Side-chain requirements of a minibinder against a cytochrome b5 heme-binding domain

The starting design is a 68-residue minibinder that lays two helices against a largely helical face of its target, a cytochrome b5 heme-binding domain-containing protein from Dothideomycetes. All structures and binding outcomes described here come from computational prediction, not from measurement.

Target sequence: MVVIKELSQSEVASHNQGKDLWVCIRGYVYDVSNFIEEHPGGEEVLRSFAGKDATEAFEDAAHSEEVTPIMKELIVGKISSLVRVSTF

Starting design: MSEITREILRLLIFLIFMRPAFRRTAAELSASGAITPEERRRLEQRFERMSEEAWRRIERLLAERRRQ

Modelled complex:
């Protein structure tokens, strides 16, 4: 976690075609491409989250914060946000 | 990545993304009359049992991972 690539929202959303899918949780971006085919009938569902904030869905699903470091195995970066970097 | 870690991730992705989609679909089928309110409740209960089982498996895999 020392160096995290910053990504624009539009860049993240562009990963939504073919075998390519990125999603956002708690401001961090995750590559879930390798799991699309593990959920038969779920491809359209997963793609509907492309570039979208899935934080609430993650928090509803995770009963323990022990899974948070597990998710980081898929991390590709974090969302670049002008609001997050407050100059005031 | 290890097979334990990969299986945890598979189960997590199921819980995070399929749960909202399943609930939305069940609600739409009920609103359209394709299923009764009782049928919707039974489907949701079955899905919640599946979700609880998935989470229990994640807990077992986390414990196994800690031993490695």
């Amino acid at each position: 976690m020392v160096v995290i690539k910053e990504l624009s929202q539009s860049e993240v959303a562009s990963h939504n075609q073919g075998k390519d899918l990125w999603v956002c949780i708690r401001g961090y971006v995750y590559d879930v491409s390798n799991f699309i085919e593990e959920h038969p009938g779920g491809e359209e569902v997963l793609r509907s989250f492309a570039g979208k904030d899935a934080t609430e869905a993650f928090e509803d699903a995770a009963h323990s914060e022990e899974v948070t470091p597990i998710m980081k195995e898929l991390i590709v970066g974090k969302i670049s946000s002008l609001v997050r970097v407050s100059t005031f | 990545m290890s097979e334990i870690t990969r299986e945890i991730l598979r189960l997590l992705i199921f819980l995070i993304f399929m749960r909202p989609a399943f609930r939305r679909t069940a609600a739409e089928l009920s609103a359209s009359g394709a299923i009764t309110p009782e049928e919707r409740r039974r489907l949701e209960q079955r899905f919640e049992r599946m979700s609880e089982e998935a989470w229990r498996r994640i807990e077992r895999l986390l414990a196994e991972r800690r031993r490695q």

The first helix supplies most of the interface. Its Ile8, Leu9 and Leu12 meet a nonpolar stretch of the target comprising Val67, Ile70, Met71 and Leu74, and its Ile13, Ile16 and Phe17 continue the row toward the target's Phe35, Phe58 and Phe49. From the second helix, Trp55 rests on the target loop spanning Ala62 to Ser64, and Arg66 forms a salt bridge with target Glu66. Each design below is made from, and compared with, the best design up to that point, called the reference. Mutations are always in the binder.

(1) This design has tyrosine in place of Arg6, phenylalanine in place of Ile13 and alanine in place of Pro20, all in the first helix. Arg6 lies on target Phe35 and pairs with target Glu38, Ile13 touches target Val32 and Phe35, and Pro20 only grazes target Ala57. Predicted affinity increases, and the design becomes the reference. Phe13 reaches the target's Ile25, Tyr30 and Leu74 as well as the earlier partners, Tyr6 stays on Phe35 without the salt bridge, and Ala20 meets target Phe49. Elsewhere, binder Arg23 gains a salt bridge with target Asp60, while binder Met18 loses contacts. Fuller nonpolar packing and the removal of a helix-distorting proline are both plausible causes, but they cannot be separated here.

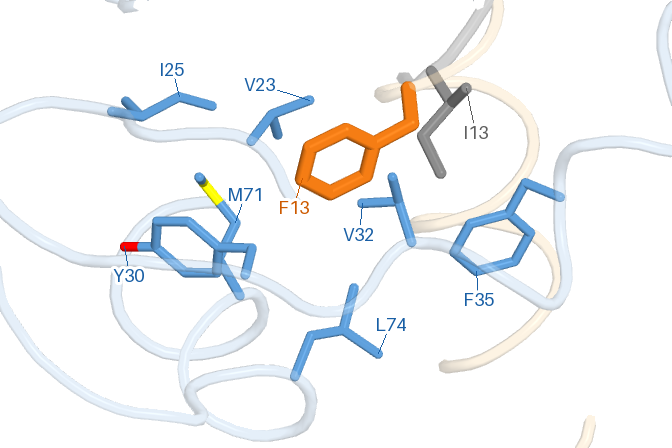
Phenylalanine (orange) in place of Ile13 (gray), with target residues in blue, including Ile25, Tyr30, Val32, Phe35 and Leu74. Each close-up shows one of several predicted models, with close polar atoms joined by dashes; the discussion ignores those that don't recur across predictions.

(2) Aspartate is introduced in place of Arg10, which in the reference rests on target Phe35, and isoleucine in place of binder Ala54, which has no stable contact with the target. The predicted effect is positive, and both mutations are carried forward. Asp10 lies against the target's Phe35, Glu38 and His39 and forms a hydrogen bond with the histidine, while binder Tyr6 gains one with Glu38. These polar contacts may outweigh the repulsion between Asp10 and Glu38. Ile54 remains off the interface, although an indirect contribution is possible.

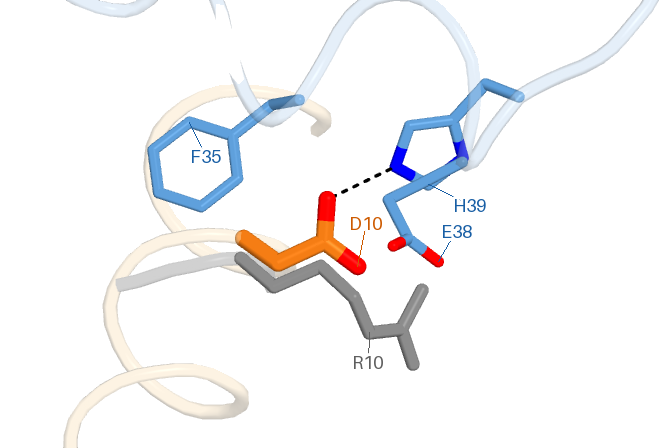
Aspartate in place of Arg10, beside target Phe35, Glu38 and His39.

(3) The mutations are tyrosine in place of Arg19, which touches target Asp60 and Ala61, and alanine in place of Ser32, which has no lasting partner on the target. Together they are expected to enhance affinity, and this design becomes the reference. Tyr19 keeps both contacts and adds target Ala57, so its flat ring may cover these small helical residues better than a flexible arginine does. Binder Ala32 makes no contact but could favor the helix. The gain comes despite binder Arg24 now lying near the like charge of target Lys52.

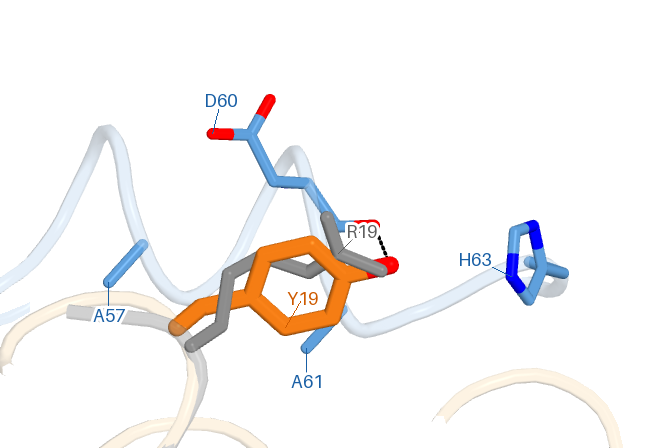
Tyrosine in place of Arg19, with target Ala57, Asp60, Ala61 and His63.

(4) This design carries methionine in place of Leu15, valine in place of Ile16 and asparagine in place of Met18. Leu15 sits on target Ala61 and Ile16 on target Ala57 and Phe58, whereas Met18 has no steady partner in the reference. Predicted affinity decreases sharply, and the reference stands. Met15 only brushes Ala61, which Val16 now touches along with the isoleucine's partners. The binder's Phe13, Phe17 and Ala21 lose target Tyr30, Val32 and Phe49, respectively, suggesting that the helix sits less snugly.

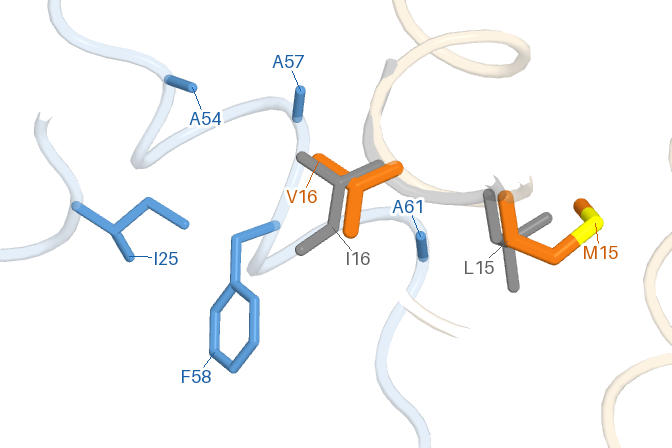
Valine in place of Ile16 and methionine in place of Leu15, near target Ala57, Phe58 and Ala61.

(5) Valine in place of Ile16 and asparagine in place of Met18 are now combined with isoleucine in place of Leu62, a second-helix residue lying on target Glu66 and Val67. The predicted effect is strongly negative, and none is kept. Val16 retains target Ala57 and Phe58, Asn18 makes no stable contact, and Ile62 exchanges Val67 for target Ile70. Binder Phe13 again loses target Tyr30. Several small packing changes may be adding up.

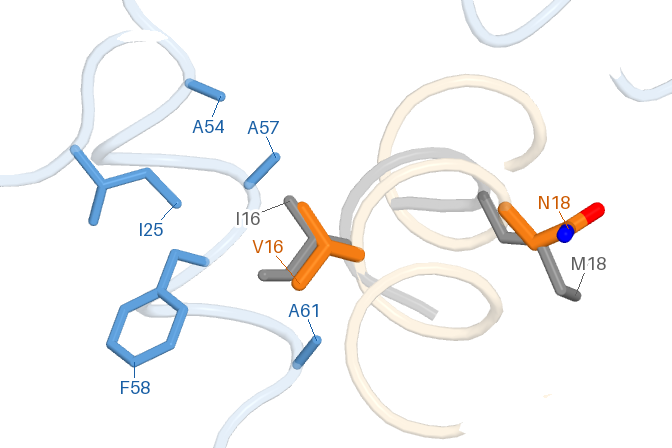
Valine in place of Ile16 and asparagine in place of Met18, with target Ile25, Ala57 and Phe58 among the residues drawn.

(6) Asparagine in place of Met18 is accompanied by aspartate in place of Glu48 and glutamate in place of Ala63. None of the original residues is in sustained contact with the target. The combination is expected to reduce affinity and is not retained. The new residues also stay off the target, and only the contact between binder Phe13 and target Tyr30 disappears, so the interface explains little. All three replacements favor helices less than the residues they displace, which may weaken the scaffold.

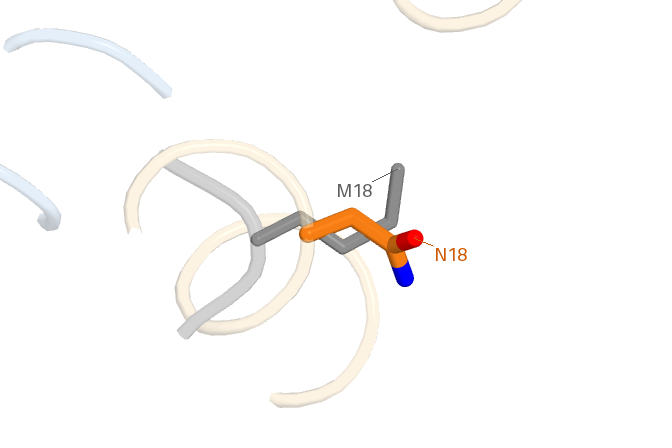
Asparagine in place of Met18, with no target residue near enough to be drawn.

(7) Near the two ends of the binder, leucine stands in place of Met1, which skims target Glu73 and Leu74, and glutamate in place of Arg65, which leans on target Ile70. Predicted affinity decreases greatly, leaving the reference unchanged. Leu1 settles against Glu73, Glu65 scarcely reaches Ile70, and binder Ala21 loses target Phe49. Reversing a positive charge beside the target helix that bears Glu66 and Glu73 could be unfavorable, although neither mutation is tested alone.

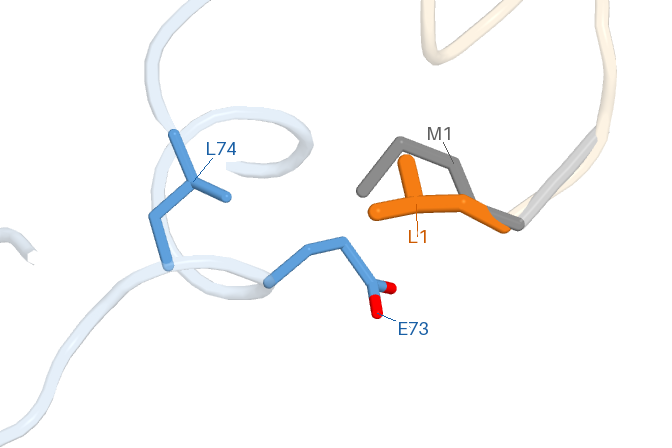
Leucine in place of Met1, next to target Glu73 and Leu74.

(8) Arginine returns in place of Tyr19, which covers target Ala57, Asp60 and Ala61, together with isoleucine in place of Leu62, which touches target Glu66 and Val67. The predicted effect is negative, and the reference is kept. Arg19 forms a hydrogen bond with the backbone of Asp60 but gives up Ala57, and Ile62 again shifts from Val67 to target Ile70. The added bond apparently does not compensate for the altered packing.

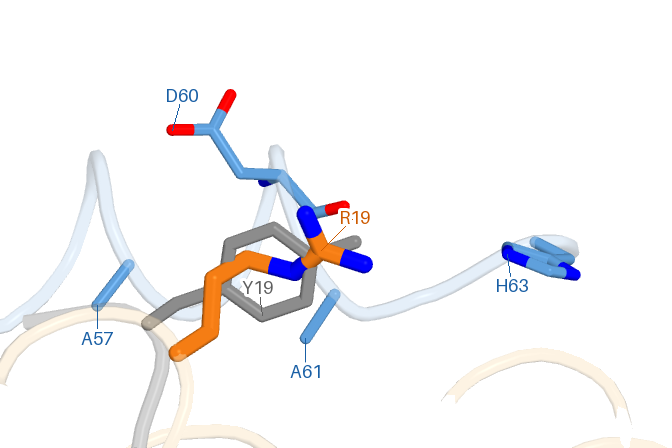
Arginine in place of Tyr19, facing target Ala57, Asp60, Ala61 and His63.

(9) The same pair, arginine in place of Tyr19 and isoleucine in place of Leu62, is joined by aspartate in place of Glu59, a residue without a regular target contact. Predicted affinity decreases relative to the reference, and the design is set aside. Arg19 and Ile62 pack as in design 8, though without the hydrogen bond, and Asp59 lies near the like charge of target Glu66. Binder Trp55 leaves target Ser64 and bonds to the backbone of target Ala61. Because the pair is already unfavorable, the role of Asp59 is uncertain.

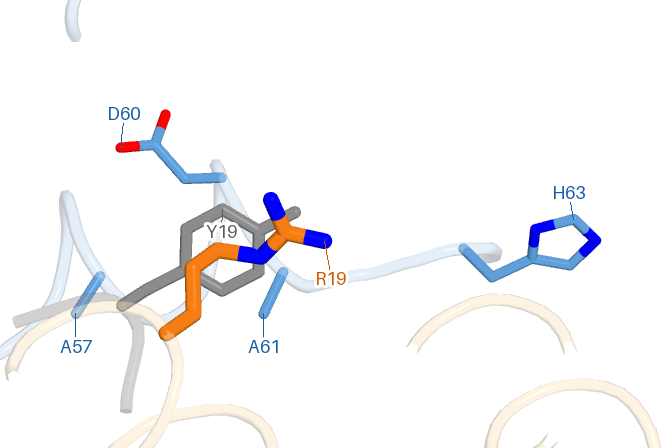
Arginine in place of Tyr19, shown with target Ala57, Asp60, Ala61 and His63.

(10) This design has asparagine in place of Tyr6, methionine in place of Phe13 and histidine in place of Arg66. Tyr6 lies on target Phe35 and forms hydrogen bonds with target Glu38 and the backbone of target Asn34. Phe13 sits among the target's Ile25, Tyr30, Val32, Met71 and Leu74, and Arg66 pairs with target Glu66. The mutations are expected to reduce affinity severely and are dropped. The binder can no longer be placed reliably, so no new contacts can be described. Losing two aromatic rings and a salt-bridging arginine at once may remove too much of the interface.

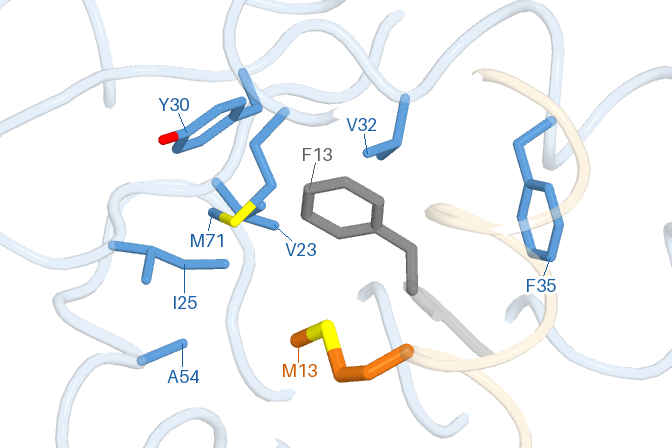
Methionine in place of Phe13, with target residues including Ile25, Tyr30, Val32 and Met71.

(11) Valine in place of Ile16 is paired with isoleucine in place of Leu62. The original residues touch target Ala57 and Phe58, and target Glu66 and Val67, respectively. The predicted effect is negative, so the reference remains. Val16 holds the same partners with a smaller side chain, perhaps less tightly, and Ile62 again trades Val67 for target Ile70. Design 5 differs only by Asn18 and fares much worse against the reference, which suggests that the asparagine has a cost of its own even without a stable contact.

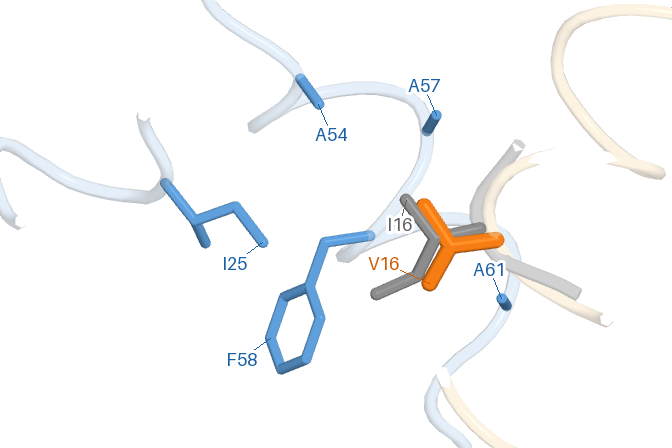
Valine in place of Ile16, with target Ile25, Ala54, Ala57, Phe58 and Ala61.

(12) Here valine in place of Ile16 accompanies arginine in place of Tyr19, altering two residues that share the target helix around Ala57. Predicted affinity decreases, and neither mutation is adopted. Val16 keeps target Ala57 and Phe58, while Arg19 reaches only target Asp60 and Ala61, so this helix is probably less well covered. Every pairing of Val16, Arg19 and Ile62 is thus unfavorable, and no single one of them accounts for all these results.

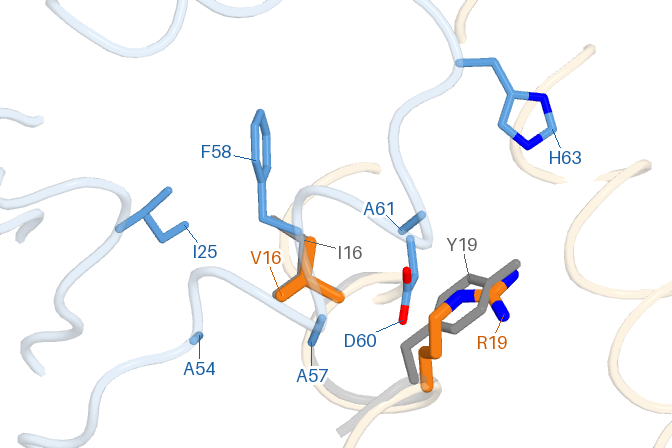
Valine in place of Ile16 and arginine in place of Tyr19, alongside target Ala57, Phe58, Asp60 and Ala61.

(13) Arginine is put in place of Leu9, which is surrounded by target Phe35, Ile70, Met71 and Leu74, and tyrosine in place of Phe17, which meets target Val23, Val32, Leu46 and Phe49. The predicted effect is strongly negative, and the design is discarded. No dependable bound arrangement emerges. Both sites are nonpolar, so burying a charge in one and a hydroxyl group in the other is probably costly, though their shares are unknown.

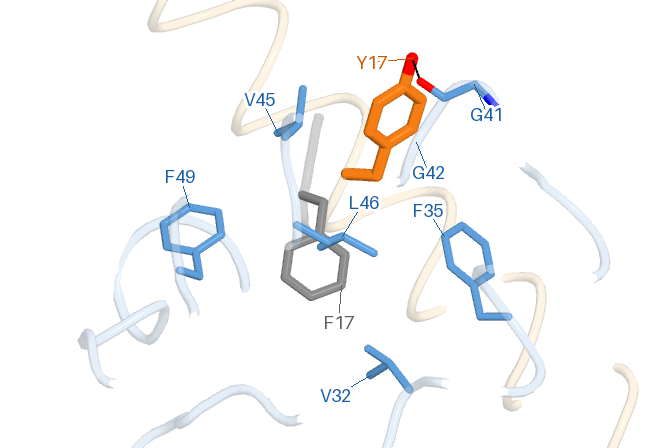
Tyrosine in place of Phe17, with target residues including Val32, Phe35, Leu46 and Phe49.

(14) The mutations are tyrosine in place of Met1, in marginal contact with target Glu73 and Leu74, and valine in place of Leu9, which bridges target Phe35 to target Ile70, Met71 and Leu74. A large decrease in affinity is predicted, and the reference holds. Tyr1 rests on Glu73 and Leu74, but Val9 retains only Phe35. The likely explanation is that valine is too short to span this site, although a cost from Tyr1 cannot be excluded.

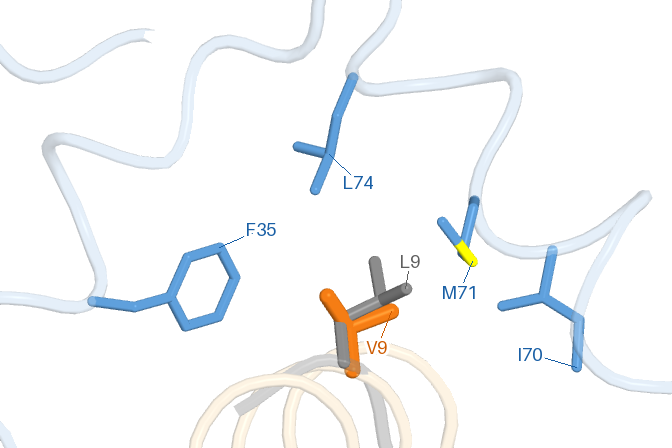
Valine in place of Leu9, with target Phe35, Ile70, Met71 and Leu74.

(15) Phenylalanine appears in place of Leu12, which lies on target Val67 and Met71, and threonine in place of Arg66, the partner of target Glu66. This pair is expected to reduce affinity substantially and is not carried forward. Phe12 adds target Phe58, Ala61 and Ala62, but the salt bridge vanishes, and binder Phe13 and Phe17 lose target Tyr30 and Val32, respectively. The larger ring may displace its neighbors, the missing charge pair may matter, or both.

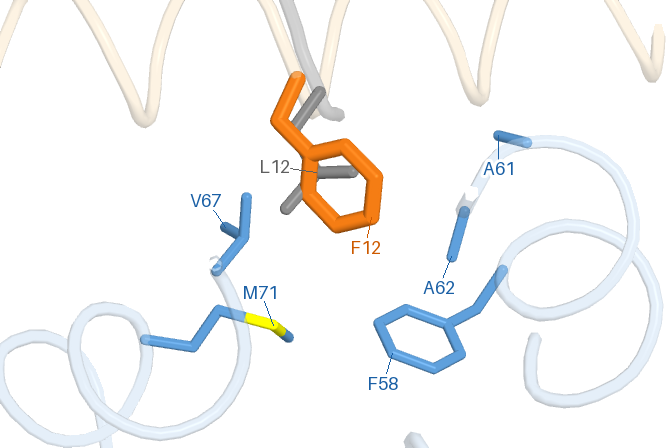
Phenylalanine in place of Leu12, among target Phe58, Ala61, Ala62, Val67 and Met71.

(16) Isoleucine returns in place of Phe13, whose contacts include the target's strand residues Ile25 and Tyr30, and alanine stands in place of Tyr19, which covers target Ala57, Asp60 and Ala61. Predicted affinity decreases steeply, and the reference is retained. Ile13 touches target Val32, Phe35 and Met71 but falls short of the strands, while Ala19 has no stable contact. The result is consistent with the two aromatic rings contributing to the gains in designs 1 and 3.

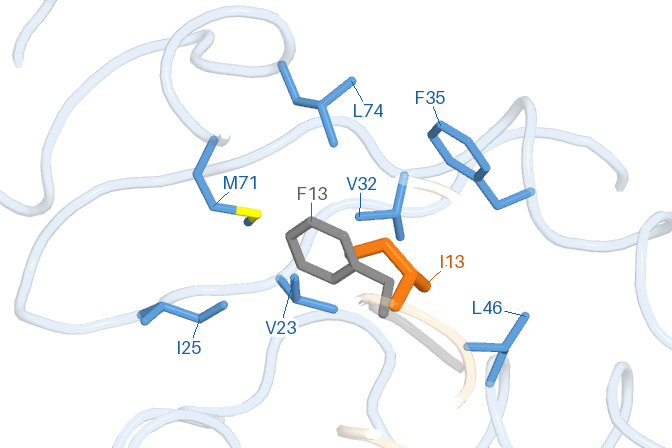
Isoleucine in place of Phe13, with target residues including Ile25, Val32, Phe35 and Met71.

(17) In the second helix, tyrosine is introduced in place of Trp55, which lies across target Ala62, His63, Ser64 and Val67, and glutamine in place of Arg66, which pairs with target Glu66. The predicted effect is strongly negative, and neither mutation is kept. The position of the binder becomes too uncertain to assign contacts. A smaller ring and a neutral amide may loosen two attachment points of this helix together.

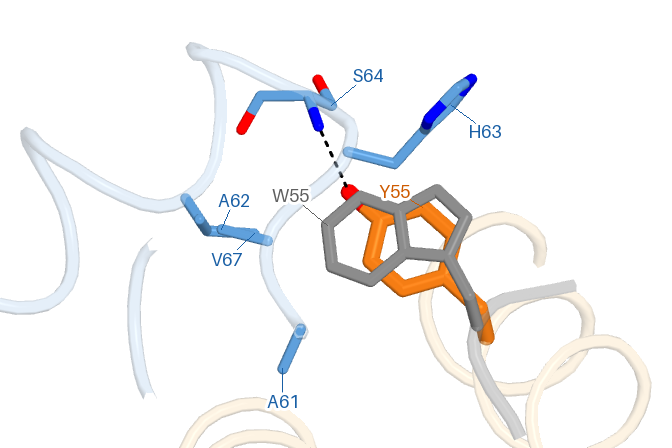
Tyrosine in place of Trp55, with target Ala61, Ala62, His63, Ser64 and Val67.

The best design overall is design 3, which has a confidently modelled interface and a much higher predicted affinity than the start. It differs from the starting binder by Tyr6, Asp10, Phe13, Tyr19, Ala20, Ala32 and Ile54.

Final design: MSEITYEILDLLFFLIFMYAAFRRTAAELSAAGAITPEERRRLEQRFERMSEEIWRRIERLLAERRRQ

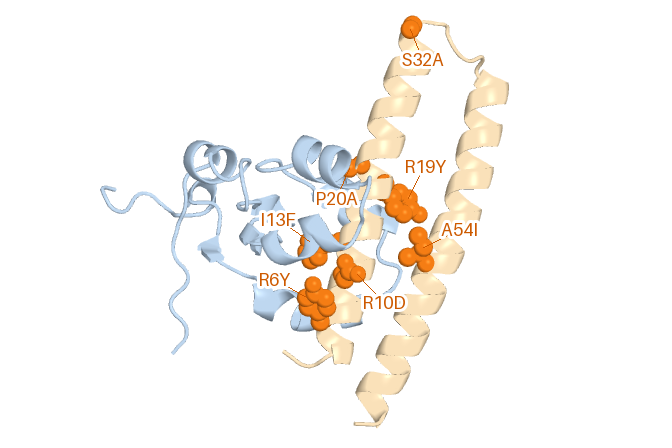
The final complex, with the target in pale blue, the binder in pale orange and the side chains that differ from the start as orange spheres.

The predictions favor a binder whose first helix presents a closely fitted nonpolar row: leucine at positions 9 and 12, isoleucine at 16, and phenylalanine at 13 and 17, where the rings reach the target's strands. At the margins, they favor Tyr6 and Asp10 forming hydrogen bonds with target Glu38 and His39, alanine over proline at 20, and Tyr19 covering target Ala57 to Ala61. On the second helix, they favor Trp55 against the target loop, Leu62 against target Val67, and arginines at 65 and 66 beside target Ile70 and Glu66.

The predictions disfavor designs that put charged or polar groups into the nonpolar row, shorten the side chains at 9, 13, 16, 19 or 55, enlarge the one at 12, remove either of those arginines, or place a poor helix former such as asparagine at 18. Since every design changes several residues, these preferences are firmer for the combinations than for any one position.